# A minibinder for actinomycete RNA polymerase

The target is RNA polymerase from Actinomycetes, possibly a single domain of it.

Target sequence: MNDPHERFTDLYDRHYRSVLGYALLRADRGAAEDVVSETFLVAWRRLEEMPEAELPWLLGVARNLLAKQRDSRRRGLSLVDRVTALSTTHDHVAWDVAEHVVDRQSALAALASLPERDVEALALATWHGLPPDQAAAVMGCSVRTYNVRLHRARGRLARALRSEPKAARPTAPAVPRRYAEEA

Starting binder: MTELEEVKEYLKELKETKKKLKKLLKSPKSSVETYFYAFLSSIVVDVQIDDAEDLIKELEEEE

Predicted starting complex, target first:
Amino acid sequence: MNDPHERFTDLYDRHYRSVLGYALLRADRGAAEDVVSETFLVAWRRLEEMPEAELPWLLGVARNLLAKQRDSRRRGLSLVDRVTALSTTHDHVAWDVAEHVVDRQSALAALASLPERDVEALALATWHGLPPDQAAAVMGCSVRTYNVRLHRARGRLARALRSEPKAARPTAPAVPRRYAEEA
Amino acid sequence: MTELEEVKEYLKELKETKKKLKKLLKSPKSSVETYFYAFLSSIVVDVQIDDAEDLIKELEEEE
Repeated sequence: MNDPHERFTDLYDRHYRSVLGYALLRADRGAAEDVVSETFLVAWRRLEEMPEAELPWLLGVARNLLAKQRDSRRRGLSLVDRVTALSTTHDHVAWDVAEHVVDRQSALAALASLPERDVEALALATWHGLPPDQAAAVMGCSVRTYNVRLHRARGRLARALRSEPKAARPTAPAVPRRYAEEA
Repeated sequence: MTELEEVKEYLKELKETKKKLKKLLKSPKSSVETYFYAFLSSIVVDVQIDDAEDLIKELEEEE
């Protein structure tokens, strides 16, 4: 019913940031922006084939494009290096918002310590409006496998965020910014 | 203050932080760096919320 240009613009506005966030987890900034551009170019060419579940389809395209980059067997910076390099630049706004409950270096170290599949599962679970079956489709696995990975990833991240990464479940107060964080 | 009360206060702070991060994620004025940090922080905060909710459940079972 809508004009194709208007429909594409609406699609882009709804999903651009989600696709960008996903790509930035998997690639440096330049490569991620290229993947986003290519993802939406594919979406434009196939607009008439766009399924109702728009976001999982777009993320699937982005995932394939990112996989092609890794197929070159040249690894760019690791997730650790990309996140660390980005975190040490000139971004004060996001740190100010979250600093009260999230120690920046601890959070980045914790995320960097996880396998990429764990970080991907956590990221897909963070997006509102992406139910588990659609997240599993993006990752190319069953819903059961996705849920197992998500549960494991959650536990690993929680442990990494505490000051004792190999400790059992905490019985002490979970106050991440108290004196334990810099001791 | 009890451990249960401390964790509930922490959970409240986490949920408030999540709301602020959502605003940064929706803002067209966010730089790429700000957007990405807000996204990473949101992943972390979501796990912290889940972990705090699990701990509250365990503590309430202890009475």

Every structure and outcome here is a computed prediction, not a laboratory measurement.

## Helix 1 and the start of helix 2

The first mutant was E13Q+L24A. On binder helix 1, Glu13 hydrogen-bonded to the target's His100, and Leu24 lay against its Val93, Ala94 and Val97. With these substitutions, the binder was predicted to rank below the running best, the starting design. Neither new residue kept a steady contact, so either the lost hydrogen bond or the lost hydrophobic packing could have been responsible.

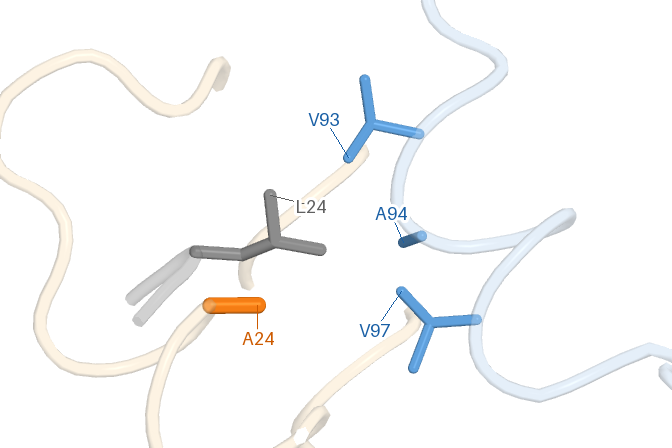
L24A near the target's Val93, Ala94 and Val97, with the old side chain gray, the new one orange and target residues blue. Throughout, dashed lines are the polar contacts of just the one model drawn; a bond that most other predictions lack is treated as absent in the text.

Y10L+E33D altered both helices. Tyr10 rested on the target's Ala174 and Pro176, while Glu33 formed a salt bridge with its Arg29 and touched Leu86 and Asp91. Predicted affinity moved downward. Asp33 preserved the salt bridge, but Leu10 lost steady contact, suggesting that an aromatic ring reached the target's C-terminal tail better.

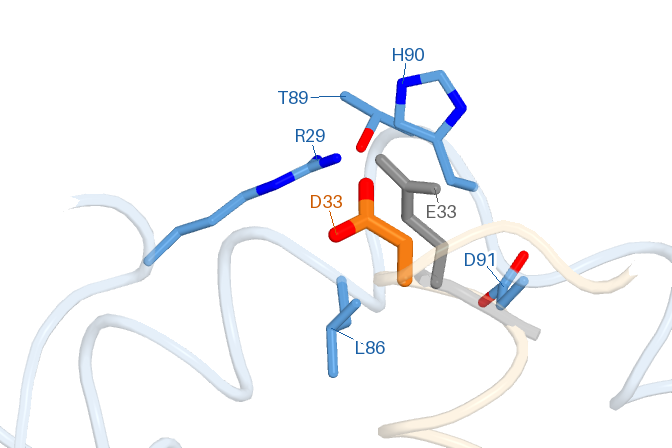
E33D with the target's Arg29, Leu86, His90 and Asp91.

E13F+D54E replaced the binder's partner for target His100, along with Asp54, which had no steady contact. The target was engaged worse than by the running best in the model. Phe13 only grazed the target and Glu54 stayed free. Both Glu13 replacements had lost the His100 hydrogen bond, hinting that the carboxylate mattered.

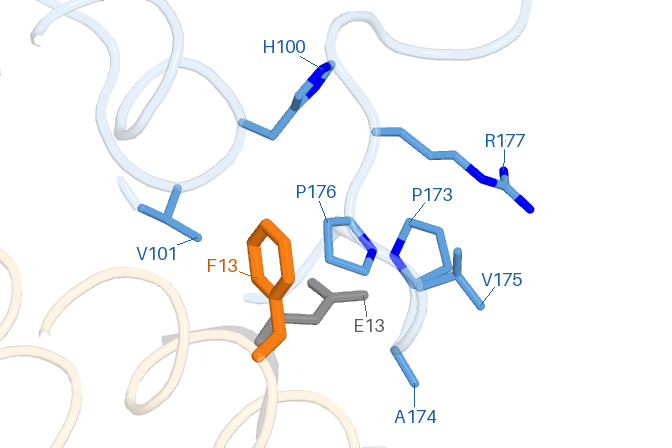
E13F with the target's His100, Val101 and Pro173.

E33Y+V47I changed the Arg29 partner again, together with Val47, which sat against the target's Arg154, Leu157 and Ala158. Modeling suggested that the binder lost affinity. Tyr33 traded the salt bridge for contacts with target Ser87 and Arg104, and Ile47 lost Arg154. Packing also loosened at binder positions 36, 43 and 44, so the bulkier residues may have unseated helix 2.

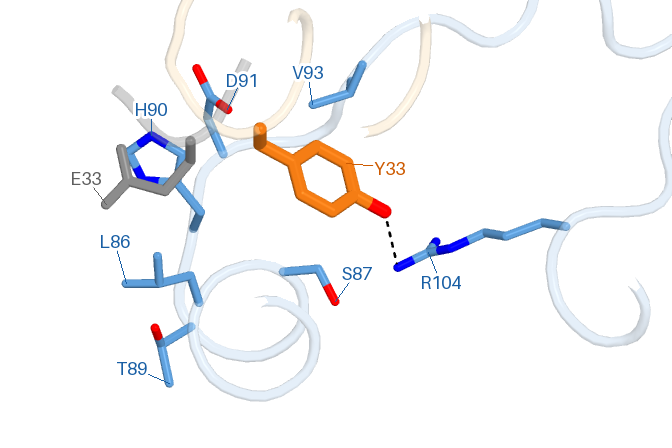
E33Y with the target's Leu86, Ser87, Asp91 and Arg104.

In K20I+Y37E, the outgoing Lys20 had touched the target's Val97, while Tyr37 had packed against its Leu86, Ser87 and Trp95 and hydrogen-bonded to the Ser87 backbone. Relative to the running best, this mutant was predicted to bind worse. Ile20 kept Val97. Glu37 kept Trp95 and bonded to His92 but left Leu86 and Ser87, and its charge perhaps suited this partly hydrophobic site poorly.

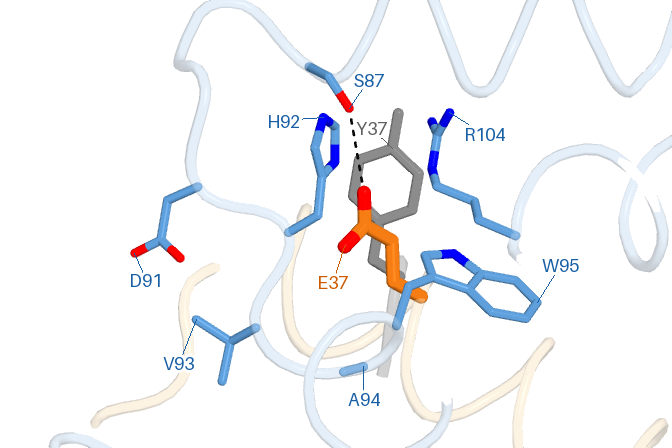
Y37E with the target's Ser87, His92 and Trp95.

## The target's tail and Trp95

E6R+L55Y changed residues near opposite ends of the binder. Glu6 only brushed the target's Pro173, and Leu55 had no steady contact. In predicted binding, the variant was improved, and it became the running best. Arg6 packed on target Pro176 and Tyr55 on Arg178. Together they plausibly held the tail from both helices, though neither was tested alone.

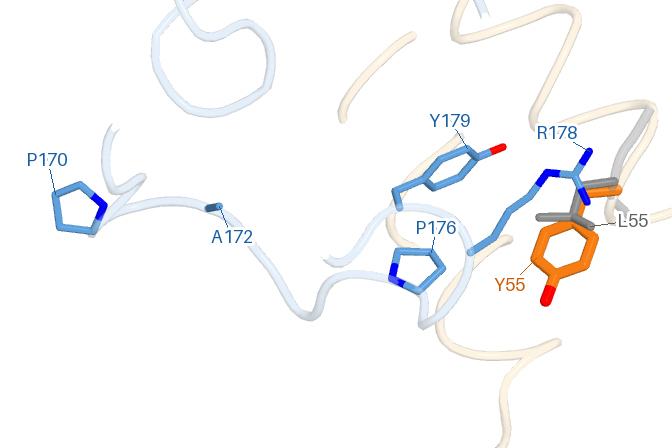
L55Y with the target's Pro176, Arg178 and Tyr179.

Next came Y37M+D51E. Tyr37 now leaned on the target's Trp95, while Asp51 formed a salt bridge with its Arg162 and a hydrogen bond with Tyr179. The binder was expected to rank below the running best. Met37 retained Trp95 and added Arg104, but Glu51 lost both polar bonds. Its extra methylene probably misplaced the charge.

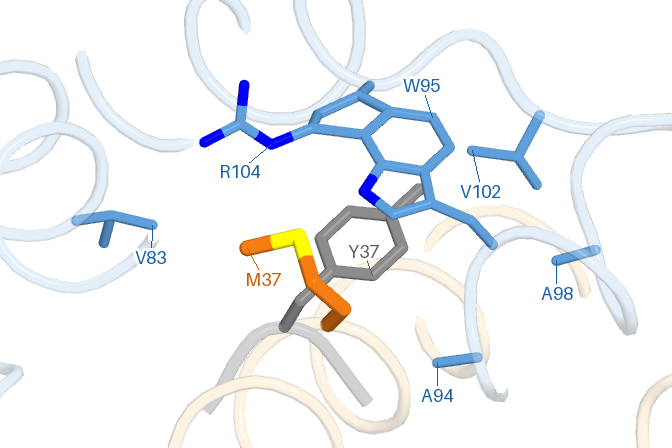
Y37M with the target's Trp95 and Arg104.

Y37L+V47N replaced the same tyrosine on target Trp95, plus the valine beside target Arg154, Leu157 and Ala158. Predicted affinity fell steeply. Leu37 still touched Trp95, whereas Asn47 lost Ala158. Putting a polar amide against a largely hydrophobic patch was a likely cost.

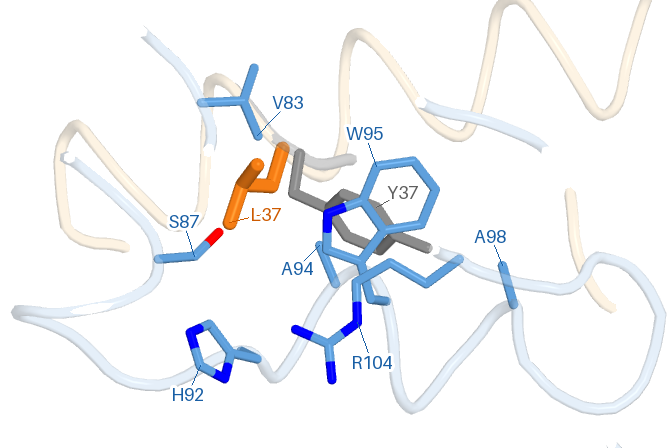
Y37L with the target's Val83, His92 and Trp95.

Y37G+S41A removed the side chain on target Trp95 and changed Ser41, which skimmed target Ala98. The modeled target was engaged about as well as by the running best, which stayed in place. Gly37 made little contact, but Ala41 now packed on Trp95, perhaps compensating. Tyr37 thus seemed dispensable here, so the earlier losses may have owed more to the accompanying substitutions.

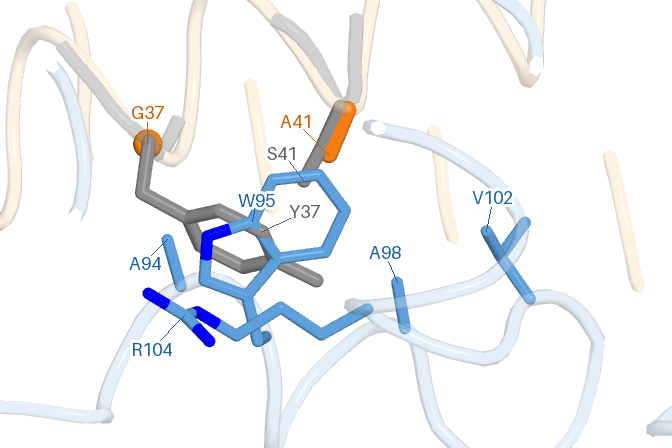
Y37G+S41A with the target's Ala94, Trp95 and Ala98.

## The hydrophobic face of helix 2 and its polar neighbors

In E3Q+L40F, Glu3 had packed on the target's Pro176 and Arg177 and hydrogen-bonded to the backbone of Arg177 and Arg178. Leu40 had touched target Leu111. Modeling indicated a loss of affinity. Phe40 added target Leu108, but Gln3 lost its hold on the tail, which may have outweighed the extra packing.

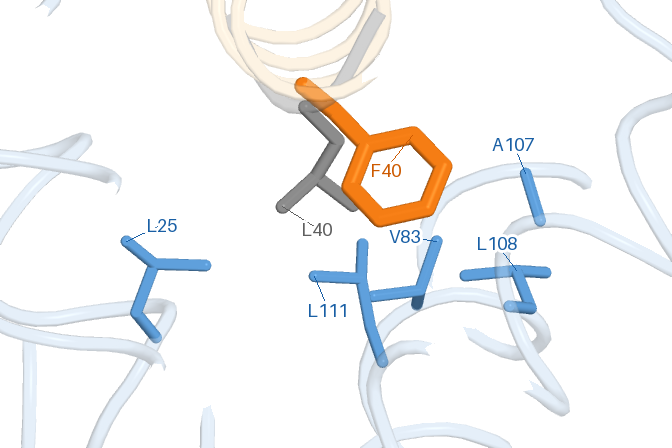
L40F with the target's Leu108 and Leu111.

F36L+V44I exchanged hydrophobic residues for others. Phe36 spanned the target's Leu24, Leu25, Val83 and Leu86, and Val44 nestled among its Val102, Ala107, Leu111 and Leu161. Relative to the running best, the mutant was predicted to bind far worse. Leu36 kept only Val83, probably leaving the pocket underfilled. Ile44 kept its neighbors and added Leu157, although crowding there could not be excluded.

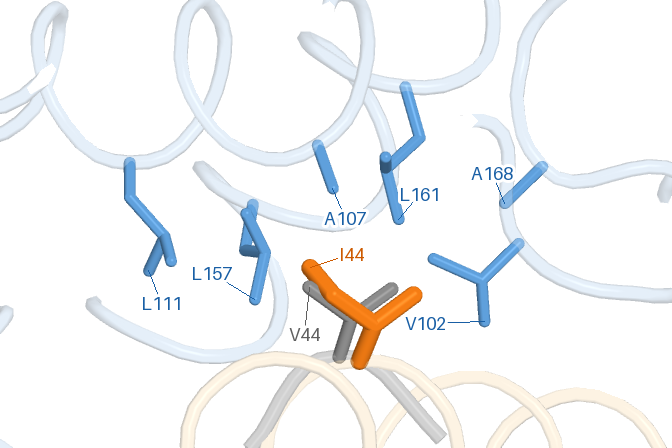
V44I with the target's Val102, Ala107, Leu111, Leu157 and Leu161.

R6Y+D51F replaced Arg6, on the target's Pro176, and Asp51, bonded to its Arg162 and Tyr179. Predicted binding was severely impaired. Tyr6 shifted to target Val175, and Phe51 packed only on Ala158. As with Glu51, both polar bonds disappeared, again suggesting a need for a short acidic side chain.

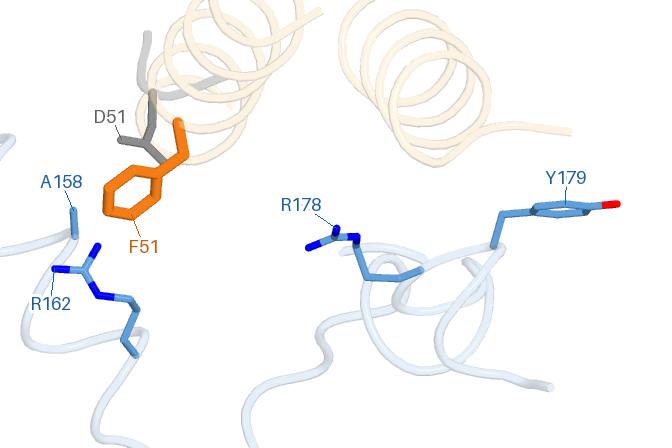
D51F with the target's Ala158, Arg162, Arg178 and Tyr179.

## Around the tail, Trp127 and the binder's loop

Y10F+D50M took the hydroxyl off Tyr10, which lay on the target's Pro176 and Tyr179, and the charge off Asp50, which formed a salt bridge with its Arg154. The binder was predicted to rank above the running best and replaced it. Phe10 added target Val101 and Ala172, and Met50 packed along Arg154. Unlike leucine, phenylalanine kept the ring, which may have settled more readily among nonpolar neighbors without its hydroxyl. Either substitution could have supplied the gain.

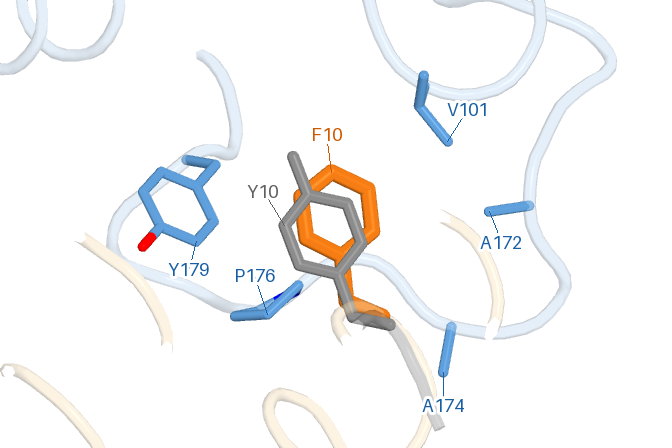
Y10F with the target's Val101, Ala172, Pro176 and Tyr179.

T34D+F39G changed Thr34, hydrogen-bonded to the target's Asp91, and Phe39, packed against its Leu25, Ala123 and Trp127. Predicted affinity moved upward, and this mutant became the running best. Asp34 touched target His92 and bonded to the Val93 backbone. Gly39 made little contact, but the binder's Phe36 and Leu40 now reached Trp127. Removing the ring may have let them pack closer, though its effect was not separated from that of Asp34.

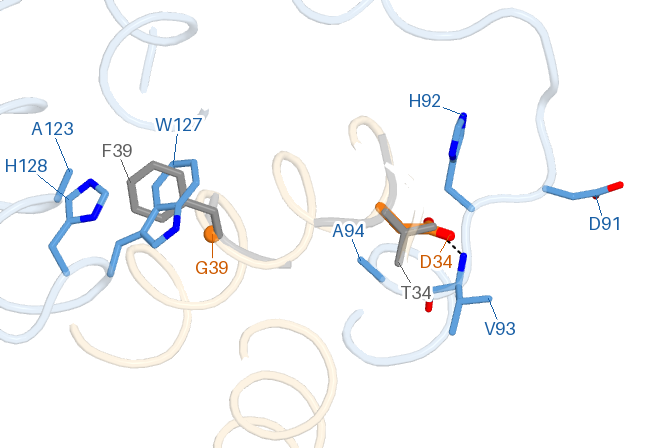
T34D+F39G with the target's Asp91, His92, Val93 and Trp127.

In E9A+S27D, Glu9 had only grazed the target's Ala174, and Ser27, in the loop between the helices, had hydrogen-bonded through its backbone to target Arg17. The target was predicted to be engaged about as well as by the running best, which was retained. Ala9 made no steady contact, and Asp27 kept the backbone bond, which presumably depended little on the side chain.

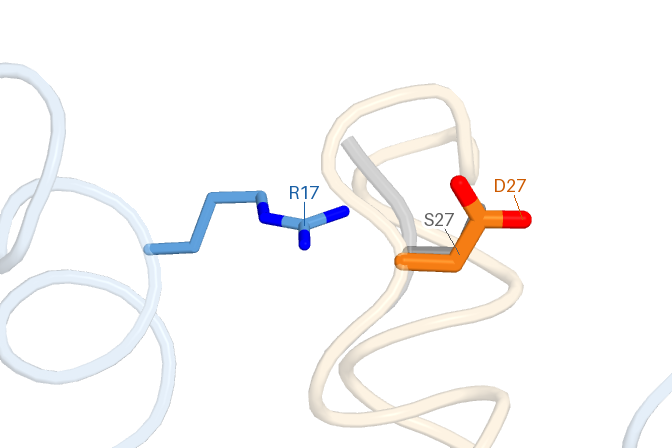
S27D, from E9A+S27D, with the target's Arg17.

V7T+S27D paired that loop substitution with one at Val7, which touched the target's Pro176. Modeling suggested that the binder roughly retained its affinity, and the running best stood. Thr7, similar in shape to valine, kept Pro176, and Asp27 again kept the backbone bond.

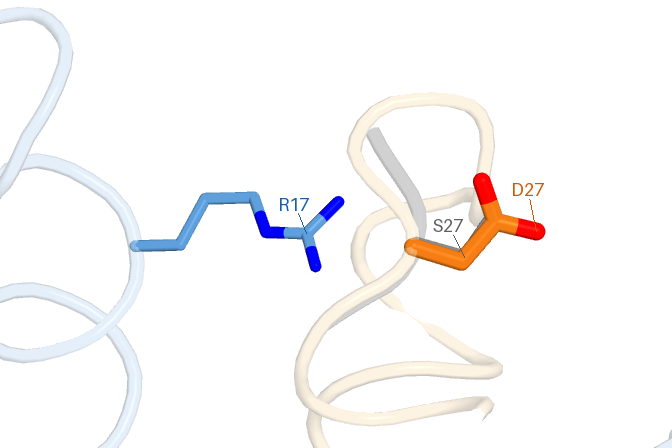
S27D, from V7T+S27D, with the target's Arg17.

## What this target wants

The best design carried E6R+Y10F+T34D+F39G+D50M+L55Y. It was predicted to bind far better than the starting design, with a confidently modeled interface.

Final binder: MTELERVKEFLKELKETKKKLKKLLKSPKSSVEDYFYAGLSSIVVDVQIMDAEDYIKELEEEE

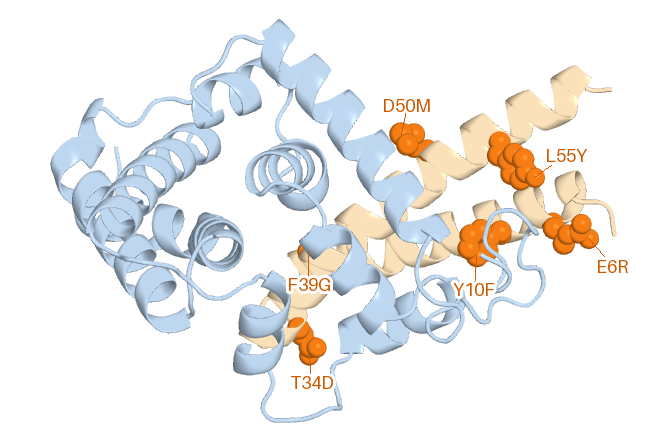
The final complex, with the target pale blue, the binder pale orange and side chains that differ from the start as orange spheres.

Because substitutions came in pairs, single-position preferences remain inferences. The predictions favored a hydrophobic face on binder helix 2: a large aromatic at 36 among the target's Leu24, Leu25, Val83 and Leu86, leucine at 40 and valine at 44 against its Leu111, and valine at 47 by its Leu157 and Ala158. Glycine at 39 and methionine at 50 accompanied predicted gains.

For the target's tail, they favored the binder's Glu3, Arg6, Phe10 and Tyr55, with Asp51 linking target Arg162 and Tyr179. Elsewhere they favored binder Glu13 at target His100, and binder Leu24, Glu33 and Asp34 around target residues 86 to 94. Binder positions 7, 9 and 27 tolerated the changes tried, as did 37 when paired with Ala41.

The changes to avoid, judging by the largest predicted losses, were shrinking the binder's Phe36, making position 47 polar and replacing Asp51. Even seemingly conservative swaps, such as glutamate to glutamine or aspartate to glutamate, gave up hydrogen bonds in the models.